The target was a bacterial cold shock protein of the CspA family: MATGKVKWFNTQKGYGFIVNDDDSKEIFVHFKDVEGGANAIRENDNVEFNIEEGRKGLQATNVKKA

The starting binder was a nanobody of 122 residues: EVQLVESGGGLVQPGGSLRLSCAASGFTFGYYADSWVRQAPGKGLEWIGRIFDSDFIDYNPSLKSLVTISRDNSKNTLYLQMNSLRAEDTATYYCAREEIGPSSPDGGNVIWGQGTTVTVSS

Predicted starting complex, target first:
């Protein structure tokens, strides 16, 4: 379980990026992986999430507002 | 460096089916989303749907029952399956790739194909 801060989340496009607290890496997040959907998180929210290896890099799953 | 080339368009009868292809050449670092978009004669662009790198597909609700988007990663090719075609589906169909990056909250670079024309007519 990782923690981070939402860098931005574009609700119209349904995706965004999270900055991981541990290493400052920018991690992709899609709304399908956000608890509560596209309107549940916004820029600067603190979140908890898992990190998974996707086809094009790291992605966040099980994302929820902390 | 990425080029997108649509194919599979042509004349089809009402009620028919057609599968369009979008072949990507070149390489995209990072995340992207690929979309199908169409433009009927004299009309604006109509978004059909998009497929993300995770294979999640987001459809235009008004077209969801008529189309299926899929991707073959081994061929770097995106598909649009269309069924029960009607005259109003006559359009030029484009594929587009939007690059997704952490510094582009309002959208990254978009690369468009040249389009393939579908005509639905008796």
């Amino acid at each position: 379980m990782a923690t981070g801060k939402v860098k931005w989340f574009n609700t119209q496009k349904g995706y965004g990026f999270i900055v991981n607290d541990d290493d400052s890496k920018e991690i992709f997040v899609h709304f399908k992986d956000v608890e509560g959907g596209a309107n549940a998180i916004r820029e600067n929210d603190n979140v908890e999430f898992n990190i998974e290896e996707g086809r094009k890099g790291l992605q966040a799953t099980n994302v929820k507002k902390a | 460096e990425v080029q997108l080339v649509e194919s599979g368009g042509g004349l089809v009868q009402p009620g028919g089916s057609l599968r369009l292809s979008c072949a990507a050449s070149g390489f995209t670092f990072g995340y992207y989303a690929d979309s199908w978009v169409r433009q009927a004669p004299g009309k604006g662009l109509e978004w059909i749907g998009r497929i993300f790198d995770s294979d999640f597909i987001d459809y235009n609700p008004s077209l969801k029952s008529l189309v299926t988007i899929s991707r073959d990663n081994s061929k770097n090719t995106l598909y649009l399956q269309m069924n029960s075609l009607r005259a109003e589906d006559t359009a030029t169909y484009y594929c587009a790739r939007e690059e997704i990056g952490p510094s582009s909250p309002d959208g990254g670079n978009v690369i468009w194909g040249q389009g393939t024309t579908v005509t639905v007519s008796s």

Numbering runs sequentially along each chain and follows no antibody scheme. The target site combined aromatic strand residues (W8, Y15, F17, F28 and H30) with loops bearing F31 and the basic K13, K32, R55 and K56. The starting binder set CDR1 against target K56, CDR2 near H30 and R55, and CDR3 across W8, Y15 and F17. All structures and binding outcomes were estimated computationally, and none was measured.

## Candidate 1

P105W with G107Q was predicted to be unfavorable for binding. Binder P105 had rested on target W8 and made a backbone hydrogen bond to N10, while binder G107 grazed target K13. Larger side chains may have crowded this region, but no reliable pose emerged. The starting design remained the running best.

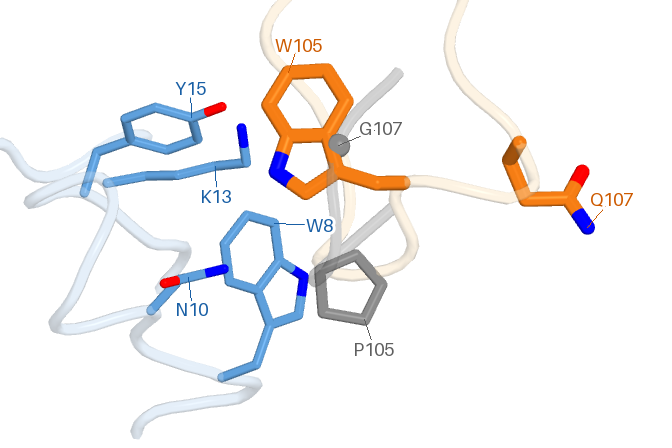
P105W and G107Q are laid onto the earlier pose near target W8, N10 and K13, with old side chains gray, new ones orange and target residues blue. The close-ups each come from a single predicted structure, whose polar contacts are dashed; the text counts only contacts that most of the models share.

## Candidate 2

Introduced together, Y32W and I100L compromised the predicted affinity and were dropped. Binder Y32 had leaned on target K56, and binder I100 on target Y15, F17 and F28. Both swaps kept the general chemistry, so shape may have mattered, though the candidate could not be placed with confidence.

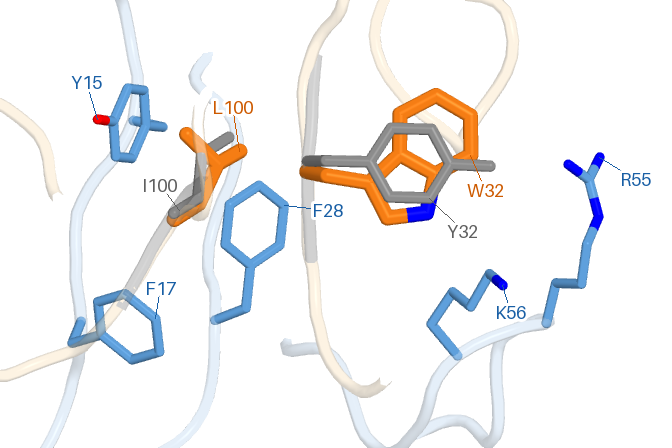
I100L and Y32W are shown with target Y15, F17, F28 and K56.

## Candidate 3

When G30R, Y32N and S104G were introduced, the computed verdict was impairment, and none was kept. Binder G30 and S104 had only brushed the target, whereas Y32 lay against target K56. The new pose was uncertain, but losing that ring or bringing arginine near a basic loop could explain the result.

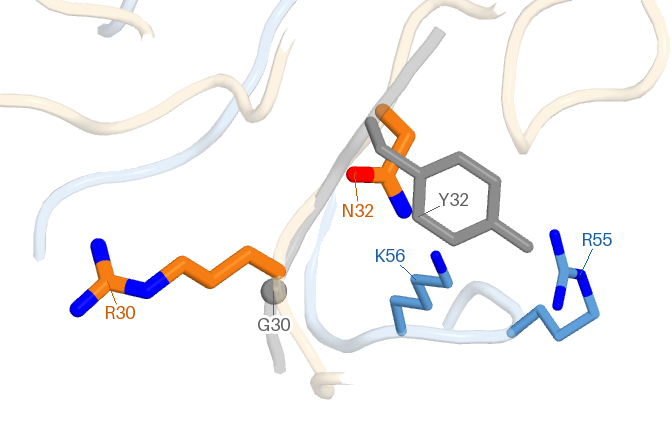
Y32N and G30R appear beside target R55 and K56.

## Candidate 4

With G30Y, D53Q and S54Y, the binder's modelled hold was about unchanged, and the running best stood. Binder Y54 gained packing against target F28 and Q59 and a hydrogen bond to the latter, while binder Y30 scarcely reached the target. Binder Q53 gave up the salt bridge to target R55, and several contacts with target K56 disappeared. Gains and losses plausibly cancelled.

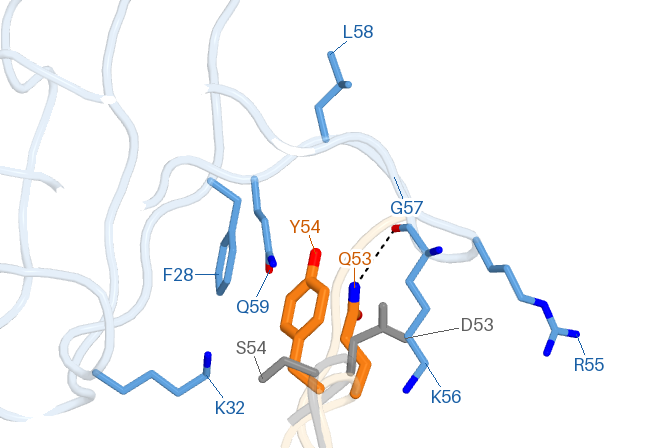
S54Y and D53Q are shown with target F28, R55, K56 and Q59.

## Candidate 5

With E98Q and I100Y introduced, predicted affinity fell, so both were set aside. Binder E98 had formed a salt bridge with target K13 and a hydrogen bond to Y15. Glutamine removed the charge, and tyrosine may have been too large for the place binder I100 occupied. No dependable pose was available to test either idea.

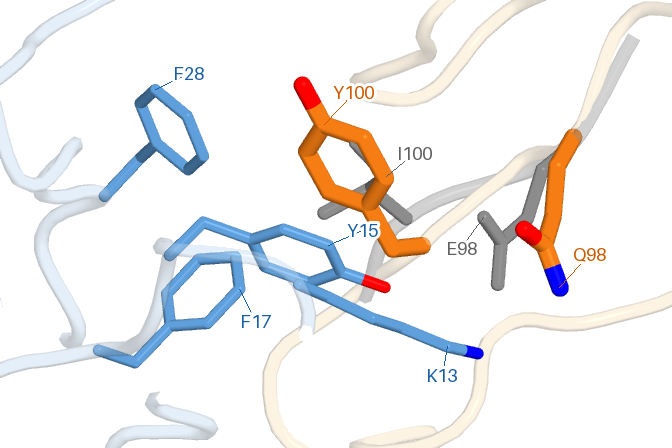
I100Y and E98Q appear with target K13, Y15, F17 and F28.

## Candidate 6

When F52V and F56Y went into the binder, predicted affinity rose, making this the running best. Binder F52 had contacted target Y15 and H30, whereas V52 met Y15 and F28. At binder position 56, the ring kept target H30, traded F31 and K32 for F28 and D33, and hydrogen bonded to D33.

Binder A33 also reached target Y15, and the backbone of binder I57 bonded to target K32, although binder E98 lost its bond to target Y15. The smaller valine and added hydroxyl may have let CDR2 settle differently, but neither swap was tested alone.

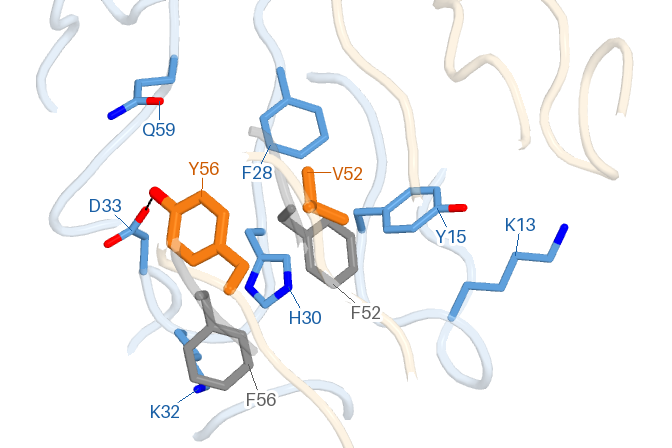
F56Y and F52V are shown with target Y15, F28, H30 and D33.

## Candidate 7

E98D, S103W and P105V together were predicted to be strongly unfavorable and were discarded. They shortened the acid paired with target K13, added bulk near target K7 and W8, and removed the proline lying on W8. CDR3 may have lost its fit, although the model found no convincing arrangement to inspect.

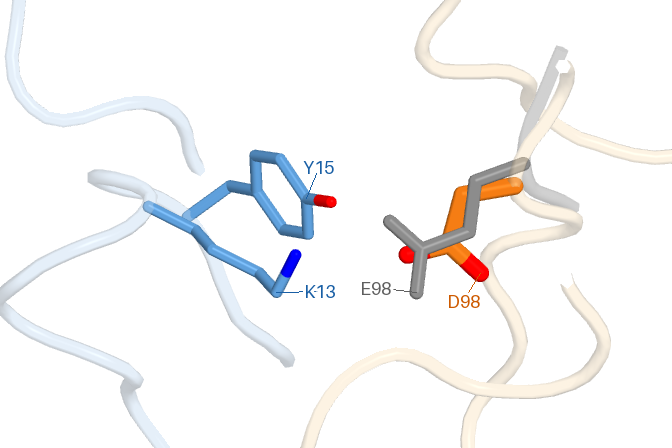
E98D is drawn with target K13 and Y15.

## Candidate 8

Introduced into the running best, A33V and Y56W gave a poorer predicted affinity and were not retained. Binder V33 still touched target Y15. Binder W56 lay against target H30, F31 and K32, without the tyrosine's contacts to F28 and D33. Binder V52, I57 and D58 also lost contacts, suggesting that added bulk displaced CDR2, despite a new salt bridge from binder D53 to target K56.

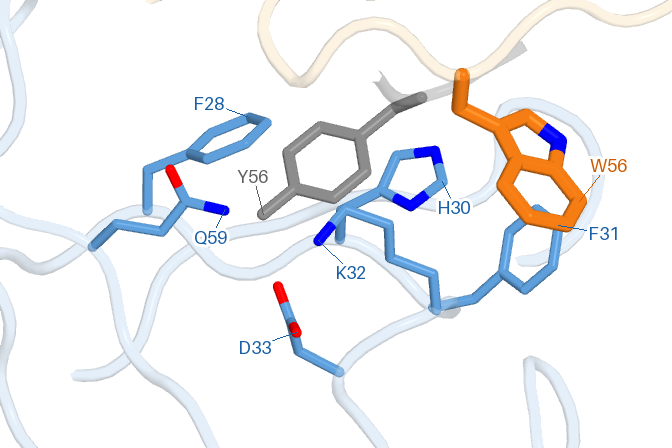
Y56W appears among target F28, H30, F31, K32 and D33.

## Candidate 9

For R50E with P105L, the computed verdict was impaired binding, leaving the running best in place. Binder E50 formed a salt bridge with target K13, replacing the arginine's packing and hydrogen bond to that residue's backbone. Binder L105 lost the proline's contacts with target W8 and N10, though binder S104 moved onto W8. The new charge pair apparently could not offset these losses and reduced packing elsewhere.

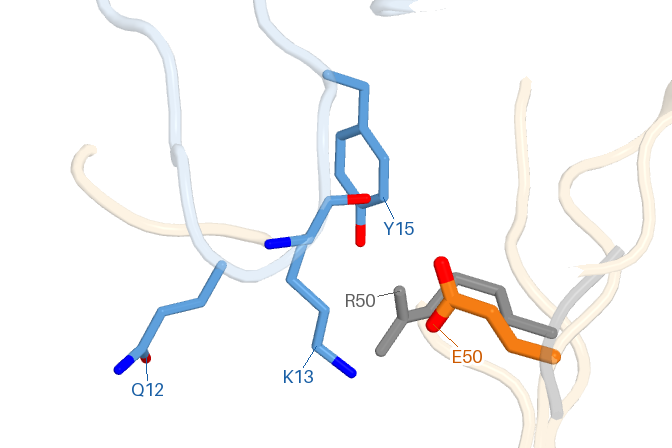
R50E is shown beside target Q12, K13 and Y15.

## Candidate 10

With I57E, E98W and P105L, the modelled hold loosened sharply, and the swaps were dropped. Binder I57 had bonded to target K32 through its backbone, which glutamate could in principle preserve. Removing both the acid facing target K13 and the proline on target W8 seemed the likelier cause, but the pose was unresolved.

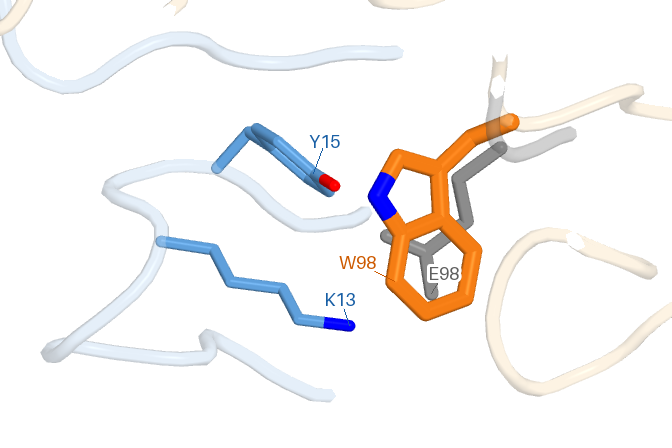
E98W is laid onto the earlier pose beside target K13 and Y15.

## Candidate 11

With Y31D and D58F introduced, predicted affinity fell steeply, and neither was kept. Binder Y31 had nestled against target F28, K56 and G57, with hydrogen bonds to G57 and Q59, while binder D58 touched target F31. Aspartate probably could not replace the ring's packing, although no trustworthy pose confirmed this.

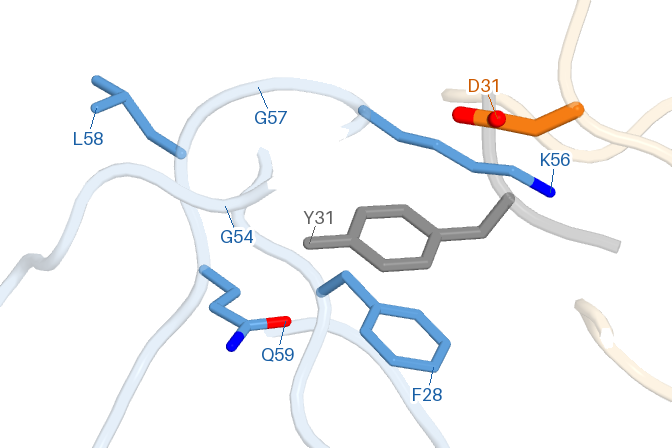
Y31D appears with target F28, K56, G57 and Q59.

## Candidate 12

When Y56E, D58Y and E98D went in, computed affinity declined, so the running best stood. Binder E56 exchanged the tyrosine's contacts for a salt bridge to target K32, and binder Y58 covered target H30 and F31. Binder D98 kept the bridge to target K13 and bonded to Y15. Losing the ring at binder position 56, along with contacts from binder Y32 and I57, may have outweighed these additions.

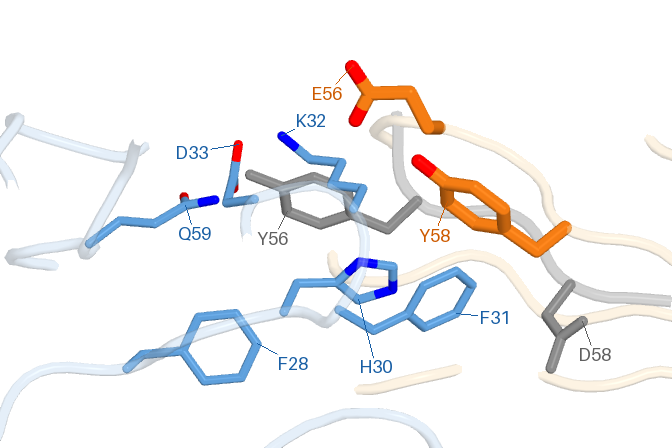
Y56E and D58Y are drawn with target H30, F31, K32 and D33.

## Candidate 13

Y32D with P102V was predicted to be highly unfavorable and went no further. Binder Y32 had packed against and hydrogen bonded to target K56. Binder P102 had made backbone hydrogen bonds to target K7 and W8 while resting on F17 and E26. Proline's rigidity may have aligned those bonds, but the candidate's placement was too uncertain to tell.

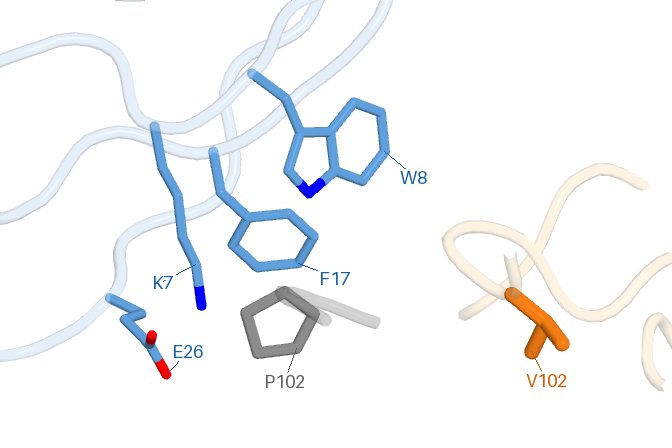
P102V is laid onto the earlier pose among target K7, W8, F17 and E26.

## Candidate 14

Introduced as a pair, Y56N and P102D severely compromised the predicted affinity and were discarded. Asparagine removed the ring lying on target F28 and H30, while aspartate put a negative charge where proline had met target F17 and E26. Lost packing and repulsion were plausible causes, though no credible pose resulted.

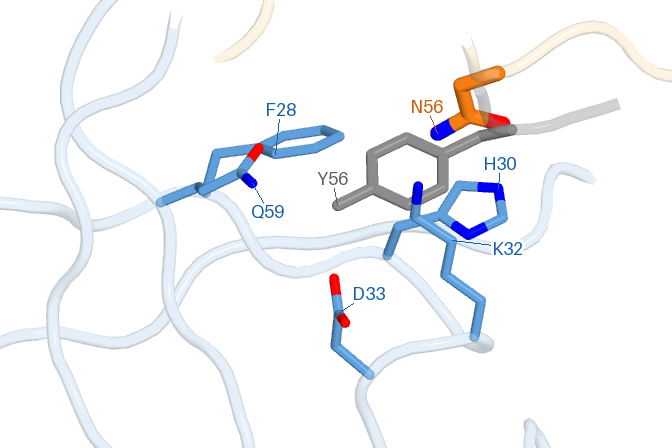
Y56N is shown with target F28, H30, K32 and D33.

## Candidate 15

When Y31F, I57T and G101T were introduced, the computed verdict was improvement, and this became the running best. Binder F31 kept its packing on target F28, K56 and G57 without the tyrosine's hydrogen bonds, suggesting that the hydroxyl was dispensable. Binder T57 retained the backbone bond to target K32 and added another hydrogen bond to it. Binder T101, like the glycine, only skimmed target W8 and F17. The added bond may have helped, but no swap was isolated.

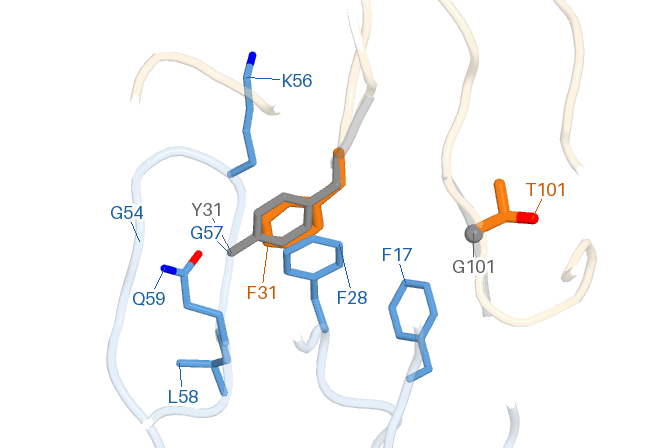
Y31F and G101T appear with target F17, F28, K56 and G57.

## Candidate 16

With F29S and S54D, the modelled hold tightened, and both joined the running best. Binder F29 had made no lasting target contact, whereas S29 hydrogen bonded to the backbone of target R55. Binder D54 replaced the serine's hydrogen bond to target R55 with salt bridges to R55 and K56, a natural match for this basic loop.

Binder D55 also paired with target K32, and binder D53 reached target F28. Binder Y56 gained target F31 but lost its bond to D33, and binder Y32 and V52 shed some packing. Better charge pairing plausibly outweighed those losses.

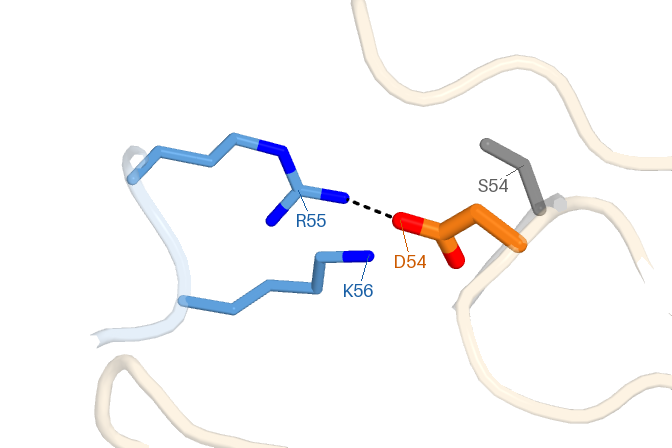
S54D is drawn beside target R55 and K56.

## Candidate 17

With G30W and F31D introduced, predicted affinity fell sharply, and neither was carried forward. Binder W30 gained a backbone hydrogen bond to target K56, but binder D31 only grazed that lysine, where phenylalanine had covered target F28, K56, G57 and Q59. Binder S29 lost its bond to target R55, and binder D54 its bridge to target K56. As in candidate 11, the position seemed to need a ring more than a charge.

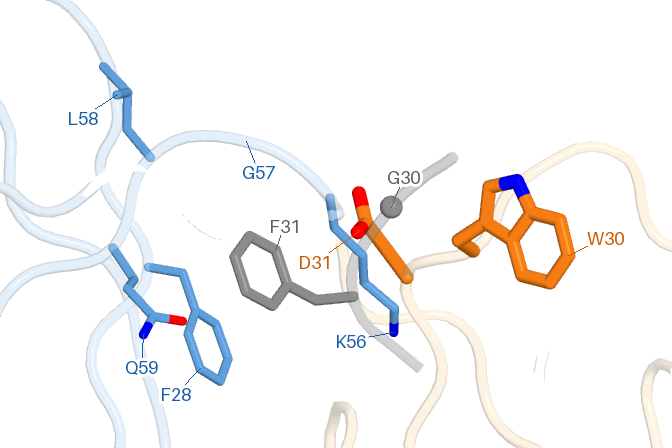
F31D and G30W are shown with target F28, K56, G57 and Q59.

## The resulting design

The best design overall was candidate 16, which carried F29S, Y31F, F52V, S54D, F56Y, I57T and G101T. It was predicted to bind far better than the start, with moderate confidence in its modelled interface.

Its sequence was: EVQLVESGGGLVQPGGSLRLSCAASGFTSGFYADSWVRQAPGKGLEWIGRIVDDDYTDYNPSLKSLVTISRDNSKNTLYLQMNSLRAEDTATYYCAREEITPSSPDGGNVIWGQGTTVTVSS

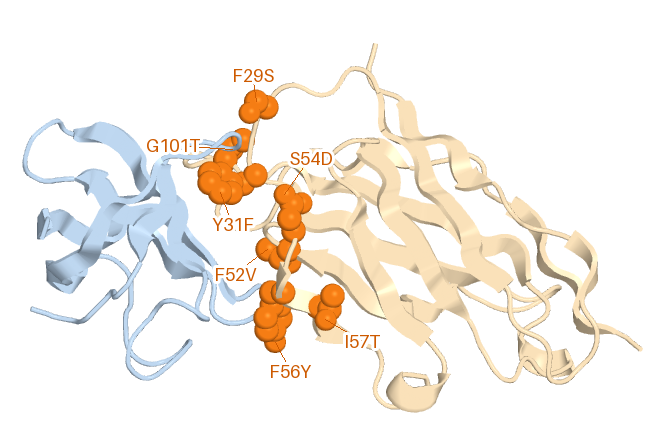
The whole final complex shows the target in pale blue, the binder in pale orange, and side chains that differ from the start as orange spheres.

## What the predictions favored

The predictions favored nonpolar packing on the target's aromatic face, bordered by acids facing its basic loops. The packing came from binder rings at 31 and 56, a compact valine at 52 and isoleucine at 100. Binder P102 and P105 added packing and backbone hydrogen bonds around target W8. At the edges, binder D53, D54 and D55 paired with target K32, R55 and K56, and binder E98 with target K13. Small hydroxyl side chains at binder positions 29 and 57 accompanied predicted gains.

The predictions argued against aspartate at binder position 31, tryptophan or nonaromatic polar residues at 56, and disturbing positions 32, 98, 100, 102 or 105. Because swaps always came in groups, these preferences remained inferences. New salt bridges accompanied improvement when the main packing residues stayed, but did not rescue candidates that gave up a contacting ring or proline.